# Changes to an antibody Fv directed at UPF0235 protein A2319_02895

The target was the bacterial UPF0235 protein A2319_02895.

Target sequence: MKISVHIIPRASRSKIEQIADNEFKVWVTAVPEKDKANEAMIKLLAKHLKVAKSRLQITAGHKSKNKIVEII

Starting Fv, with heavy chain (HC) and light chain (LC) each numbered sequentially: VH: EVQLQESGPSLVKPSQTLSLTCSVTGDEDELFGPNWIRKFPGNKLEYMGYILPFALANYSPSLKSRISITRDTSKNQHYLQLNSVTSEDTATYYCASEEEDESPGPAYWGQGTTLTVSS VL: DIVMTQSHKFMSTSVGHRVSITCKASQDISKRLAWYQQKPGQSPKLLIYWASTRHTGVPDRFTGSGSGTDFTLTISNVQSEDLADYFCQQGYKSPLTFGGGTKLEIK

Predicted complex (target, then binder):
């Protein structure tokens, strides 16, 4: 299944908010460098969804604030 | 440490609904999953699906029309229902959790419960 | 679905020997491959994840290798307690799928 995620890097604290069944907003403290912010996002999202981090794959928007993440 | 235990009937008649329970004990914060997997006679394993905390479920496409996975967080229980069963649904059923940092798949399996579909 | 093929349904070996069990994926799955051991009368146990990383408590005589489509589980210095079915499983694409298993017999 696929979810939409809006990421906000350089936040003062980590936070996750579910907007709709398949839509999330994620604040990370990590810098907006592609791998660091994405890794922090995946960690928060996996914890929130109670799935292994490896089940989450960014399938679109790797360098964008608006991402599509597949849950496999 | 997390422990999983399957329970339910050992025999179901064709066309009925099978219903199984996965009971989880231990550190709930370390629980990822659970997943449902079954093993057929002849040794074939089939991944069935899981449920997310927000009642979103991910099902194997071959089972999508017949399967329902639900949860009761107050009891630390997850439930599997499979409708309209046939003898082809005879299998040992497992629930399993996964590890946060591992490749996708079950890491810790329950003991399994064998369910036979027979008239 | 991604088909996982274990070409040998049965393999036989002796204590102290080395055996290799193979698994082939129908498409590139990178290193998203796990190995499971199921001893008679027991539930499956995770041995290897990420193709080559041993799960906690797994003896170092179990080694995983491969990437892409071709994967191998090697058991060095085989012990009598290694009598089991061994399954590979891809974690690349939903639905997760398993190989057909390889039964290892110890003489």
């Amino acid at each position: 299944m696929k979810i939409s995620v809006h990421i906000i890097p350089r936040a003062s604290r980590s936070k996750i908010e579910q907007i709709a069944d398949n839509e999330f907003k994620v604040w990370v403290t990590a810098v907006p460098e592609k791998d660091k912010a994405n890794e922090a996002m995946i960690k928060l999202l996996a914890k929130h969804l109670k799935v292994a981090k490896s089940r989450l794959q960014i399938t679109a928007g790797h360098k964008s604030k608006n991402k599509i993440v597949e849950i496999i | 440490e997390v422990q999983l235990q399957e329970s339910g009937p050992s025999l179901v008649k064709p066309s009925q609904t099978l219903s199984l329970t996965c009971s989880v004990t231990g550190d709930e914060d370390e629980l990822f999953g659970p997943n449902w997997i079954r093993k057929f006679p002849g040794n074939k394993l089939e991944y069935m699906g899981y449920i997310l905390p927000f009642a979103l479920a991910n099902y194997s496409p071959s089972l999508k029309s017949r399967i329902s996975i639900t949860r009761d967080t107050s009891k630390n229980q997850h439930y599997l229902q499979l409708n309209s069963v046939t003898s082809e649904d005879t299998a040992t059923y497992y629930c399993a959790s996964e590890e946060e940092d591992e490749s996708p798949g079950p890491a810790y399996w329950g003991q399994g419960t064998t369910l036979t579909v027979s008239s | 679905d991604i088909v996982m093929t274990q070409s040998h349904k049965f393999m036989s070996t002796s204590v102290g020997h080395r055996v290799s069990i193979t698994c082939k994926a129908s498409q590139d799955i990178s290193k998203r491959l796990a190995w499971y051991q199921q001893k008679p009368g027991q539930s499956p146990k995770l041995l290897i994840y990420w193709a080559s990383t041993r799960h906690t408590g797994v003896p170092d005589r179990f080694t995983g290798s491969g990437s892409g489509t071709d994967f191998t589980l090697t058991i060095s210095n085989v012990q009598s307690e290694d009598l089991a079915d061994y399954f590979c499983q891809q974690g690349y694409k939903s639905p997760l799928t398993f190989g057909g298993g390889t039964k290892l017999e110890i003489k």

All structures described here, and all gains, losses and neutral effects on binding, were computed rather than measured.

1. The predicted effect of HC Pro53Ala on binding, judged against the starting design, was an improvement. In CDR-H2, the proline had rested against target Leu49 and Lys50. Alanine kept the Leu49 contact and added a hydrogen bond between its backbone and that of Leu49. Unlike proline, alanine has a backbone NH to donate, which may explain the gain. Nearby, HC Leu52 moved from target Met1 to Val51 and Ile71, and HC Tyr50 also reached Ile71, while HC Glu98 lost its hold on target Ala52. This mutant became the running best.

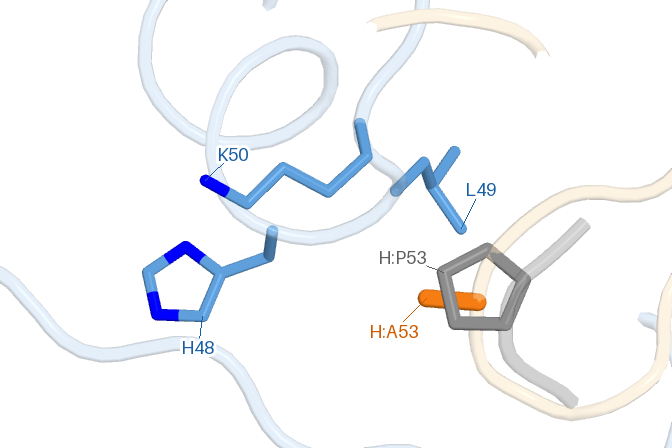
HC Pro53Ala beside target His48, Leu49 and Lys50, with the old side chain in gray, the new one in orange and target residues in blue. These views use one predicted model apiece and draw its polar contacts as dashes; the description keeps to bonds found in a majority of the models.

2. When LC Leu96Phe was applied to the running best, predicted binding went down. The CDR-L3 leucine had only grazed target Arg55, whereas phenylalanine lay against both Arg55 and Ile72. HC Leu52 regained target Met1, but HC Pro104 lost Ile72, HC Tyr50 lost Ile71 and HC Leu56 lost Phe24. The larger ring probably made its own contacts at the expense of its neighbors' fit. Leucine was kept.

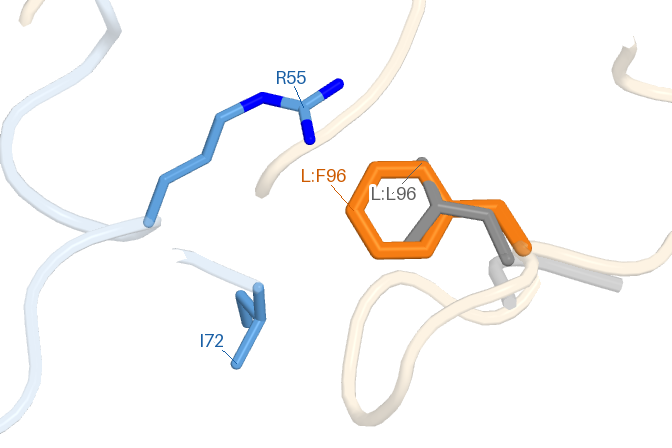
LC Leu96Phe with target Arg55 and Ile72.

3. For HC Ala57Ser, the model indicated essentially unaltered binding. Both residues made only glancing contact with target Met1 from this CDR-H2 position. The added hydroxyl found no hydrogen-bonding partner on the target, so it apparently had little to offer. The change was not carried forward.

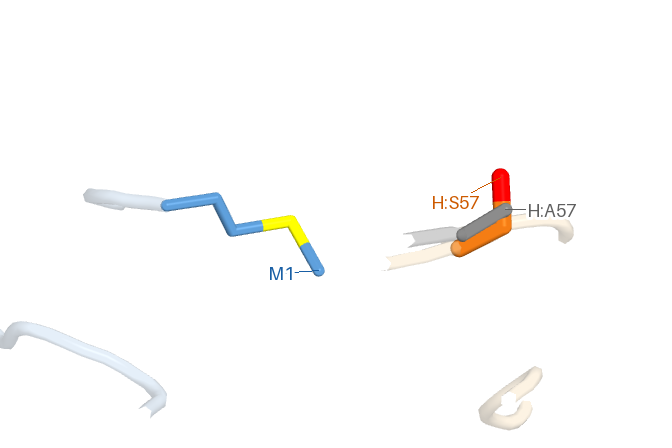
HC Ala57Ser near target Met1.

4. The computed effect of HC Leu52Ile, relative to the running best, was neutral. Leucine in CDR-H2 had contacted target Val51 and Ile71, while isoleucine contacted Val51 and Leu49. Moving the side-chain branch thus exchanged one hydrophobic partner for another, suggesting that this patch could accommodate either shape. Leucine stayed.

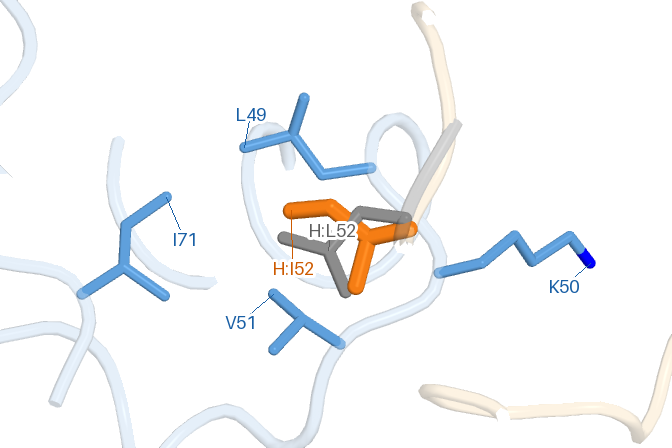
HC Leu52Ile among target Leu49, Lys50, Val51 and Ile71.

5. With HC Asp101Glu in place, predicted binding stayed flat. Aspartate and glutamate each formed a salt bridge from CDR-H3 to target Lys53. Lysine is long and flexible, and could presumably meet the carboxylate at either reach. The running best retained aspartate.

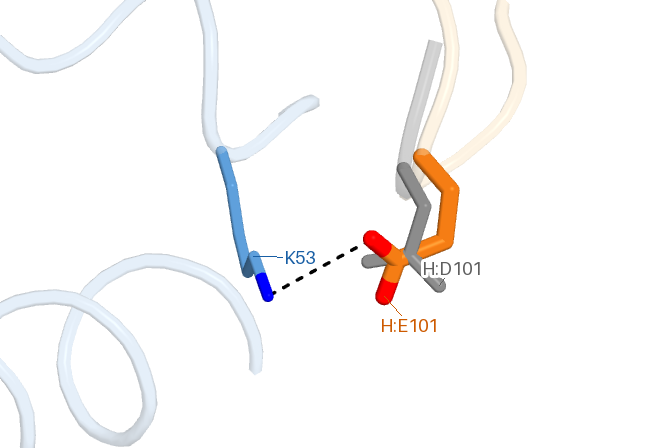
HC Asp101Glu with target Lys53.

6. The model gave LC Tyr92His about the same binding as the running best. This CDR-L3 tyrosine had only brushed target Gln57 and Ile72, and histidine did likewise. With so little contact, a smaller, more polar ring seemed to make no real difference, and it was not adopted.

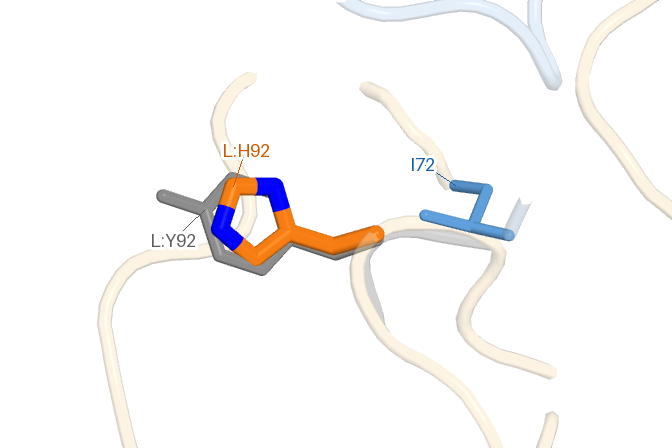
LC Tyr92His near target Ile72.

7. The predicted effect of HC Leu56Pro was a reduction in binding. Leucine had sat against target Met1 and Phe24, but proline kept only a faint contact with Met1. Its CDR-H2 neighbor HC Phe54 also came away from target Gln18, Phe24 and Leu49. New contacts from HC Tyr50, Leu52 and Ala53, to target Val51, Met1 and Lys50 respectively, did not compensate. Proline is shorter than leucine and constrains the backbone, so it likely both removed hydrophobic contact and reshaped the loop. The mutant was discarded.

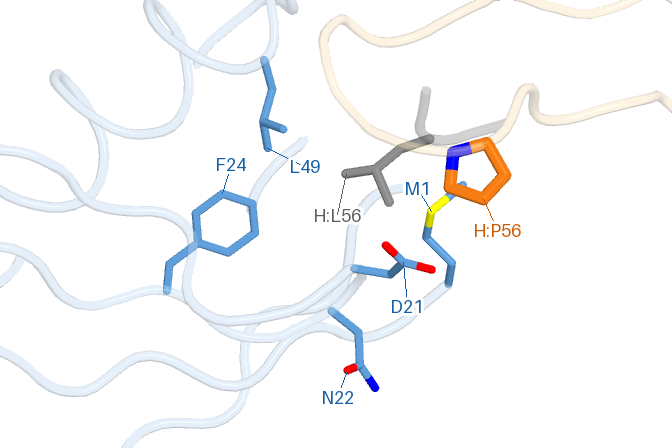
HC Leu56Pro with target Met1, Asp21, Asn22, Phe24 and Leu49.

8. Introducing HC Phe32Leu left computed binding level. Leucine in CDR-H1 preserved the phenylalanine's contacts with target Lys50 and Val51 and extended to Ala52, while HC Leu52 picked up target Leu49. In exchange, the backbone hydrogen bonds from HC Asp29 and Gly33 to target Lys50 disappeared, as did the contact between HC Tyr50 and target Ile71. These shifts may have roughly canceled, and an aromatic ring did not appear essential. Phenylalanine remained.

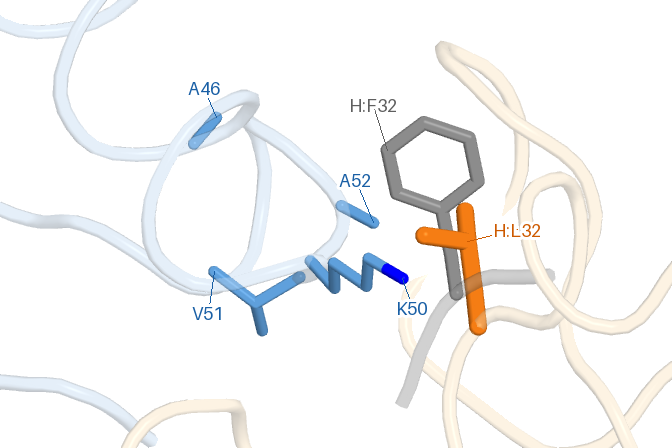
HC Phe32Leu with target Ala46, Lys50, Val51 and Ala52.

9. For LC Gly91Thr, the model indicated impaired binding. Neither residue did more than skim target Ile72 from this CDR-L3 position, and the differences lay elsewhere. HC Tyr50 lost its hydrogen bond to the Ile72 backbone and HC Pro104 lost contact with Ile72, although HC Glu98 regained target Ala52. A branched side chain in place of glycine may have crowded the surrounding loops or altered the local backbone. Glycine was kept.

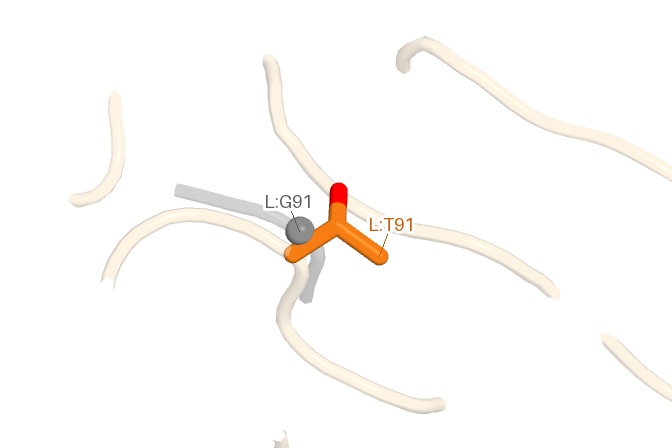
LC Gly91Thr, with no target residue close enough to be drawn.

10. Judged against the running best, the computed effect of HC Glu98Asp was an improvement. The CDR-H3 glutamate had both lain against target Arg55 and formed a salt bridge with it, and aspartate kept just the salt bridge. HC Tyr50 also gave up its contact with Arg55 and its hydrogen bond to the target Ile72 backbone. These losses did not explain the gain. One possibility is that the shorter acid, with one fewer rotatable bond, paired with the arginine more comfortably. This mutant, which also carried HC Pro53Ala, became the running best.

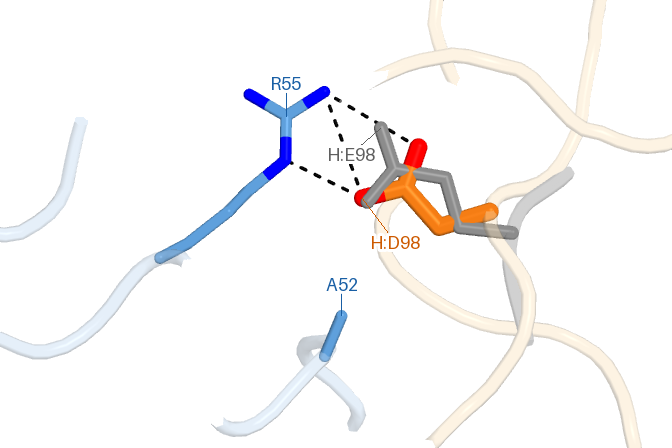
HC Glu98Asp with target Ala52 and Arg55.

11. When HC Gly33Pro was applied, predicted binding held steady. Glycine in CDR-H1 had formed a backbone-to-backbone hydrogen bond with target Lys50, whereas proline, lacking an NH, simply rested against that residue. HC Asp29 lost its bond to Lys50 too, while HC Phe32 reached target Ala52. HC Tyr50 left target Met1 and switched its hydrogen bond from the backbone of Ile71 to that of Ile72, and HC Asn58 bonded to the Ile71 backbone instead. The new interactions seemed to offset the lost ones, and glycine was retained.

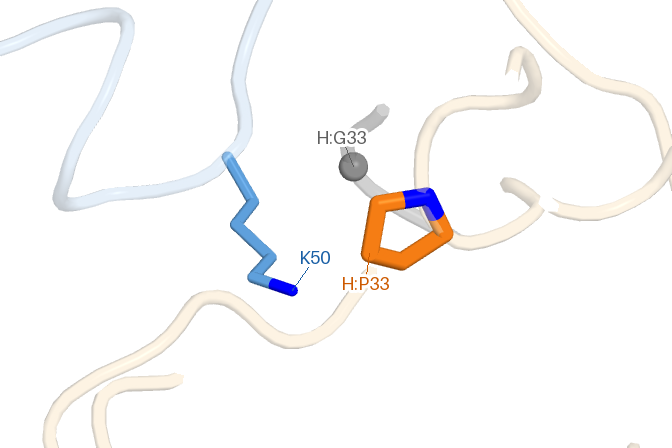
HC Gly33Pro with target Lys50.

12. The model gave HC Asp29Ala weaker binding than the running best. The CDR-H1 aspartate had hydrogen-bonded through its backbone to target Lys50, but alanine had no stable contact with the target. HC Tyr50 also traded target Met1 for Ile72. The missing bond was probably not the whole explanation, since mutants 8 and 11 had lost it without a predicted penalty. Aspartate may also have shaped the loop or supplied helpful negative charge near the lysine. It stayed in place.

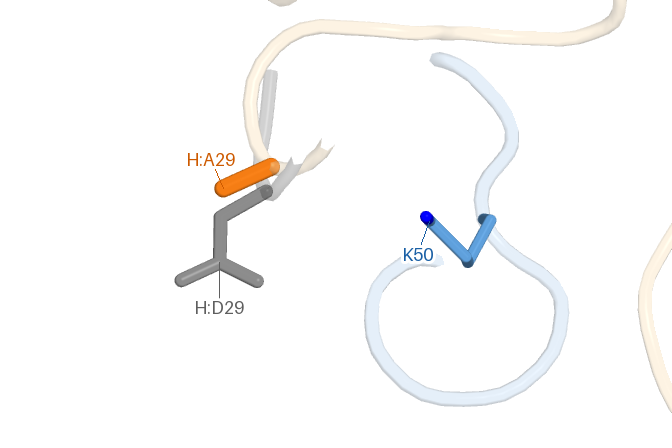
HC Asp29Ala near target Lys50.

13. The predicted effect of LC Tyr92Ile on binding was neutral. Like tyrosine and histidine before it, isoleucine made only marginal contact with target Gln57 and Ile72. Similar results for aromatic, polar and aliphatic side chains suggested that this position contributed little to the interface. The change was not kept.

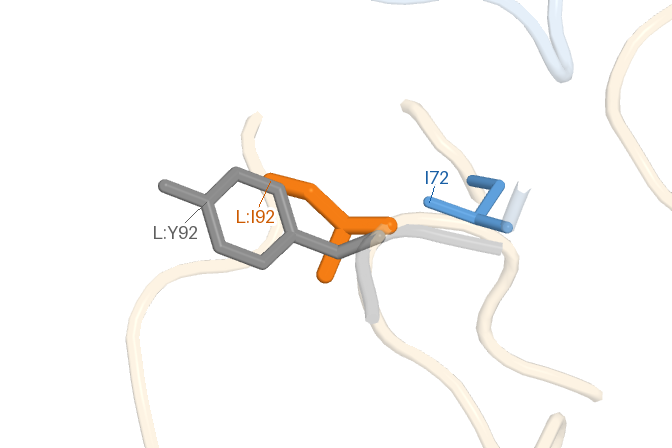
LC Tyr92Ile near target Ile72.

14. With HC Pro104Met applied, computed binding stayed about the same. The CDR-H3 proline had nestled against target Ser54, Arg55 and Ile72, while methionine scarcely reached Ser54. That serine also lost its hydrogen bond from the HC Glu102 backbone and its contact with LC Trp50, and the only addition was HC Asp101 leaning on target Lys53. The contacts did not explain why so much loss cost so little. Proline remained in the running best.

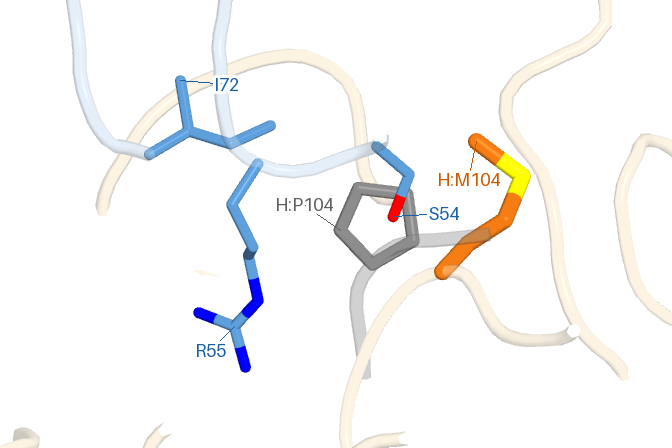
HC Pro104Met with target Ser54, Arg55 and Ile72.

15. For HC Glu99Asp, the model indicated essentially unchanged binding. Either acid made only slight contact with target Ala52 from CDR-H3. HC Asn35 lost its hydrogen bond to target Arg55, with no evident cost. Unlike position 98, this position had no salt bridge to the target, which may be why shortening it achieved little. The change was not adopted.

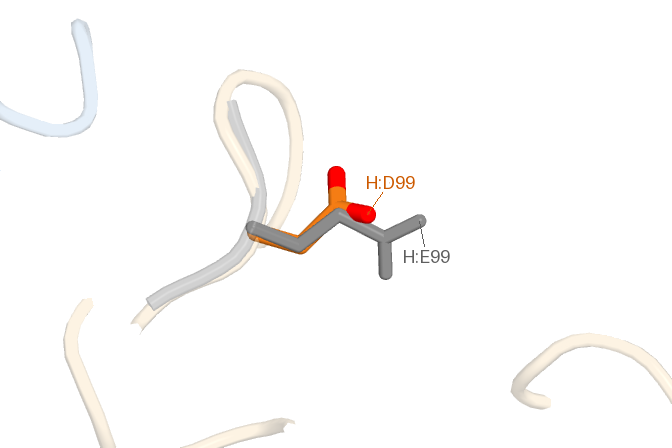
HC Glu99Asp, with no target residue close enough to be drawn.

The overall best design was HC Pro53Ala + Glu98Asp, with the LC unchanged. Its predicted binding was far better than that of the starting design, although the modeled interface was only moderately confident.

Final sequence: VH: EVQLQESGPSLVKPSQTLSLTCSVTGDEDELFGPNWIRKFPGNKLEYMGYILAFALANYSPSLKSRISITRDTSKNQHYLQLNSVTSEDTATYYCASDEEDESPGPAYWGQGTTLTVSS VL: DIVMTQSHKFMSTSVGHRVSITCKASQDISKRLAWYQQKPGQSPKLLIYWASTRHTGVPDRFTGSGSGTDFTLTISNVQSEDLADYFCQQGYKSPLTFGGGTKLEIK

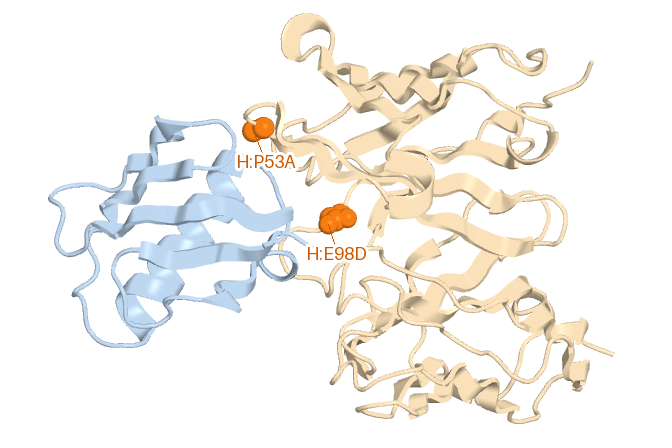
The whole final complex, with the target in pale blue, the binder in pale orange and the side chains that differ from the start as orange spheres.

Taken together, the predictions favored a binder that met a hydrophobic patch on this target with CDR-H2 and its basic residues with CDR-H3. HC Tyr50, Leu52, Phe54 and Leu56 covered target Met1, Phe24, Leu49, Val51 and Ile71. Leucine or isoleucine served at HC 52, and alanine, able to bond to the target Leu49 backbone, was preferred to proline at HC 53. Target Arg55 was best matched by aspartate at HC 98, with hydrogen bonds from HC Asn35 and Tyr47, whereas target Lys53 accepted either acid at HC 101. Around target Lys50, the predictions favored keeping HC Asp29 and allowed phenylalanine or leucine at HC 32.

The changes tried at HC 33, 57, 99 and 104 and LC 92 were tolerated but offered no predicted gain. The predictions argued against proline at HC 56, alanine at HC 29, and the added bulk of threonine at LC 91 or phenylalanine at LC 96, near target Ile72.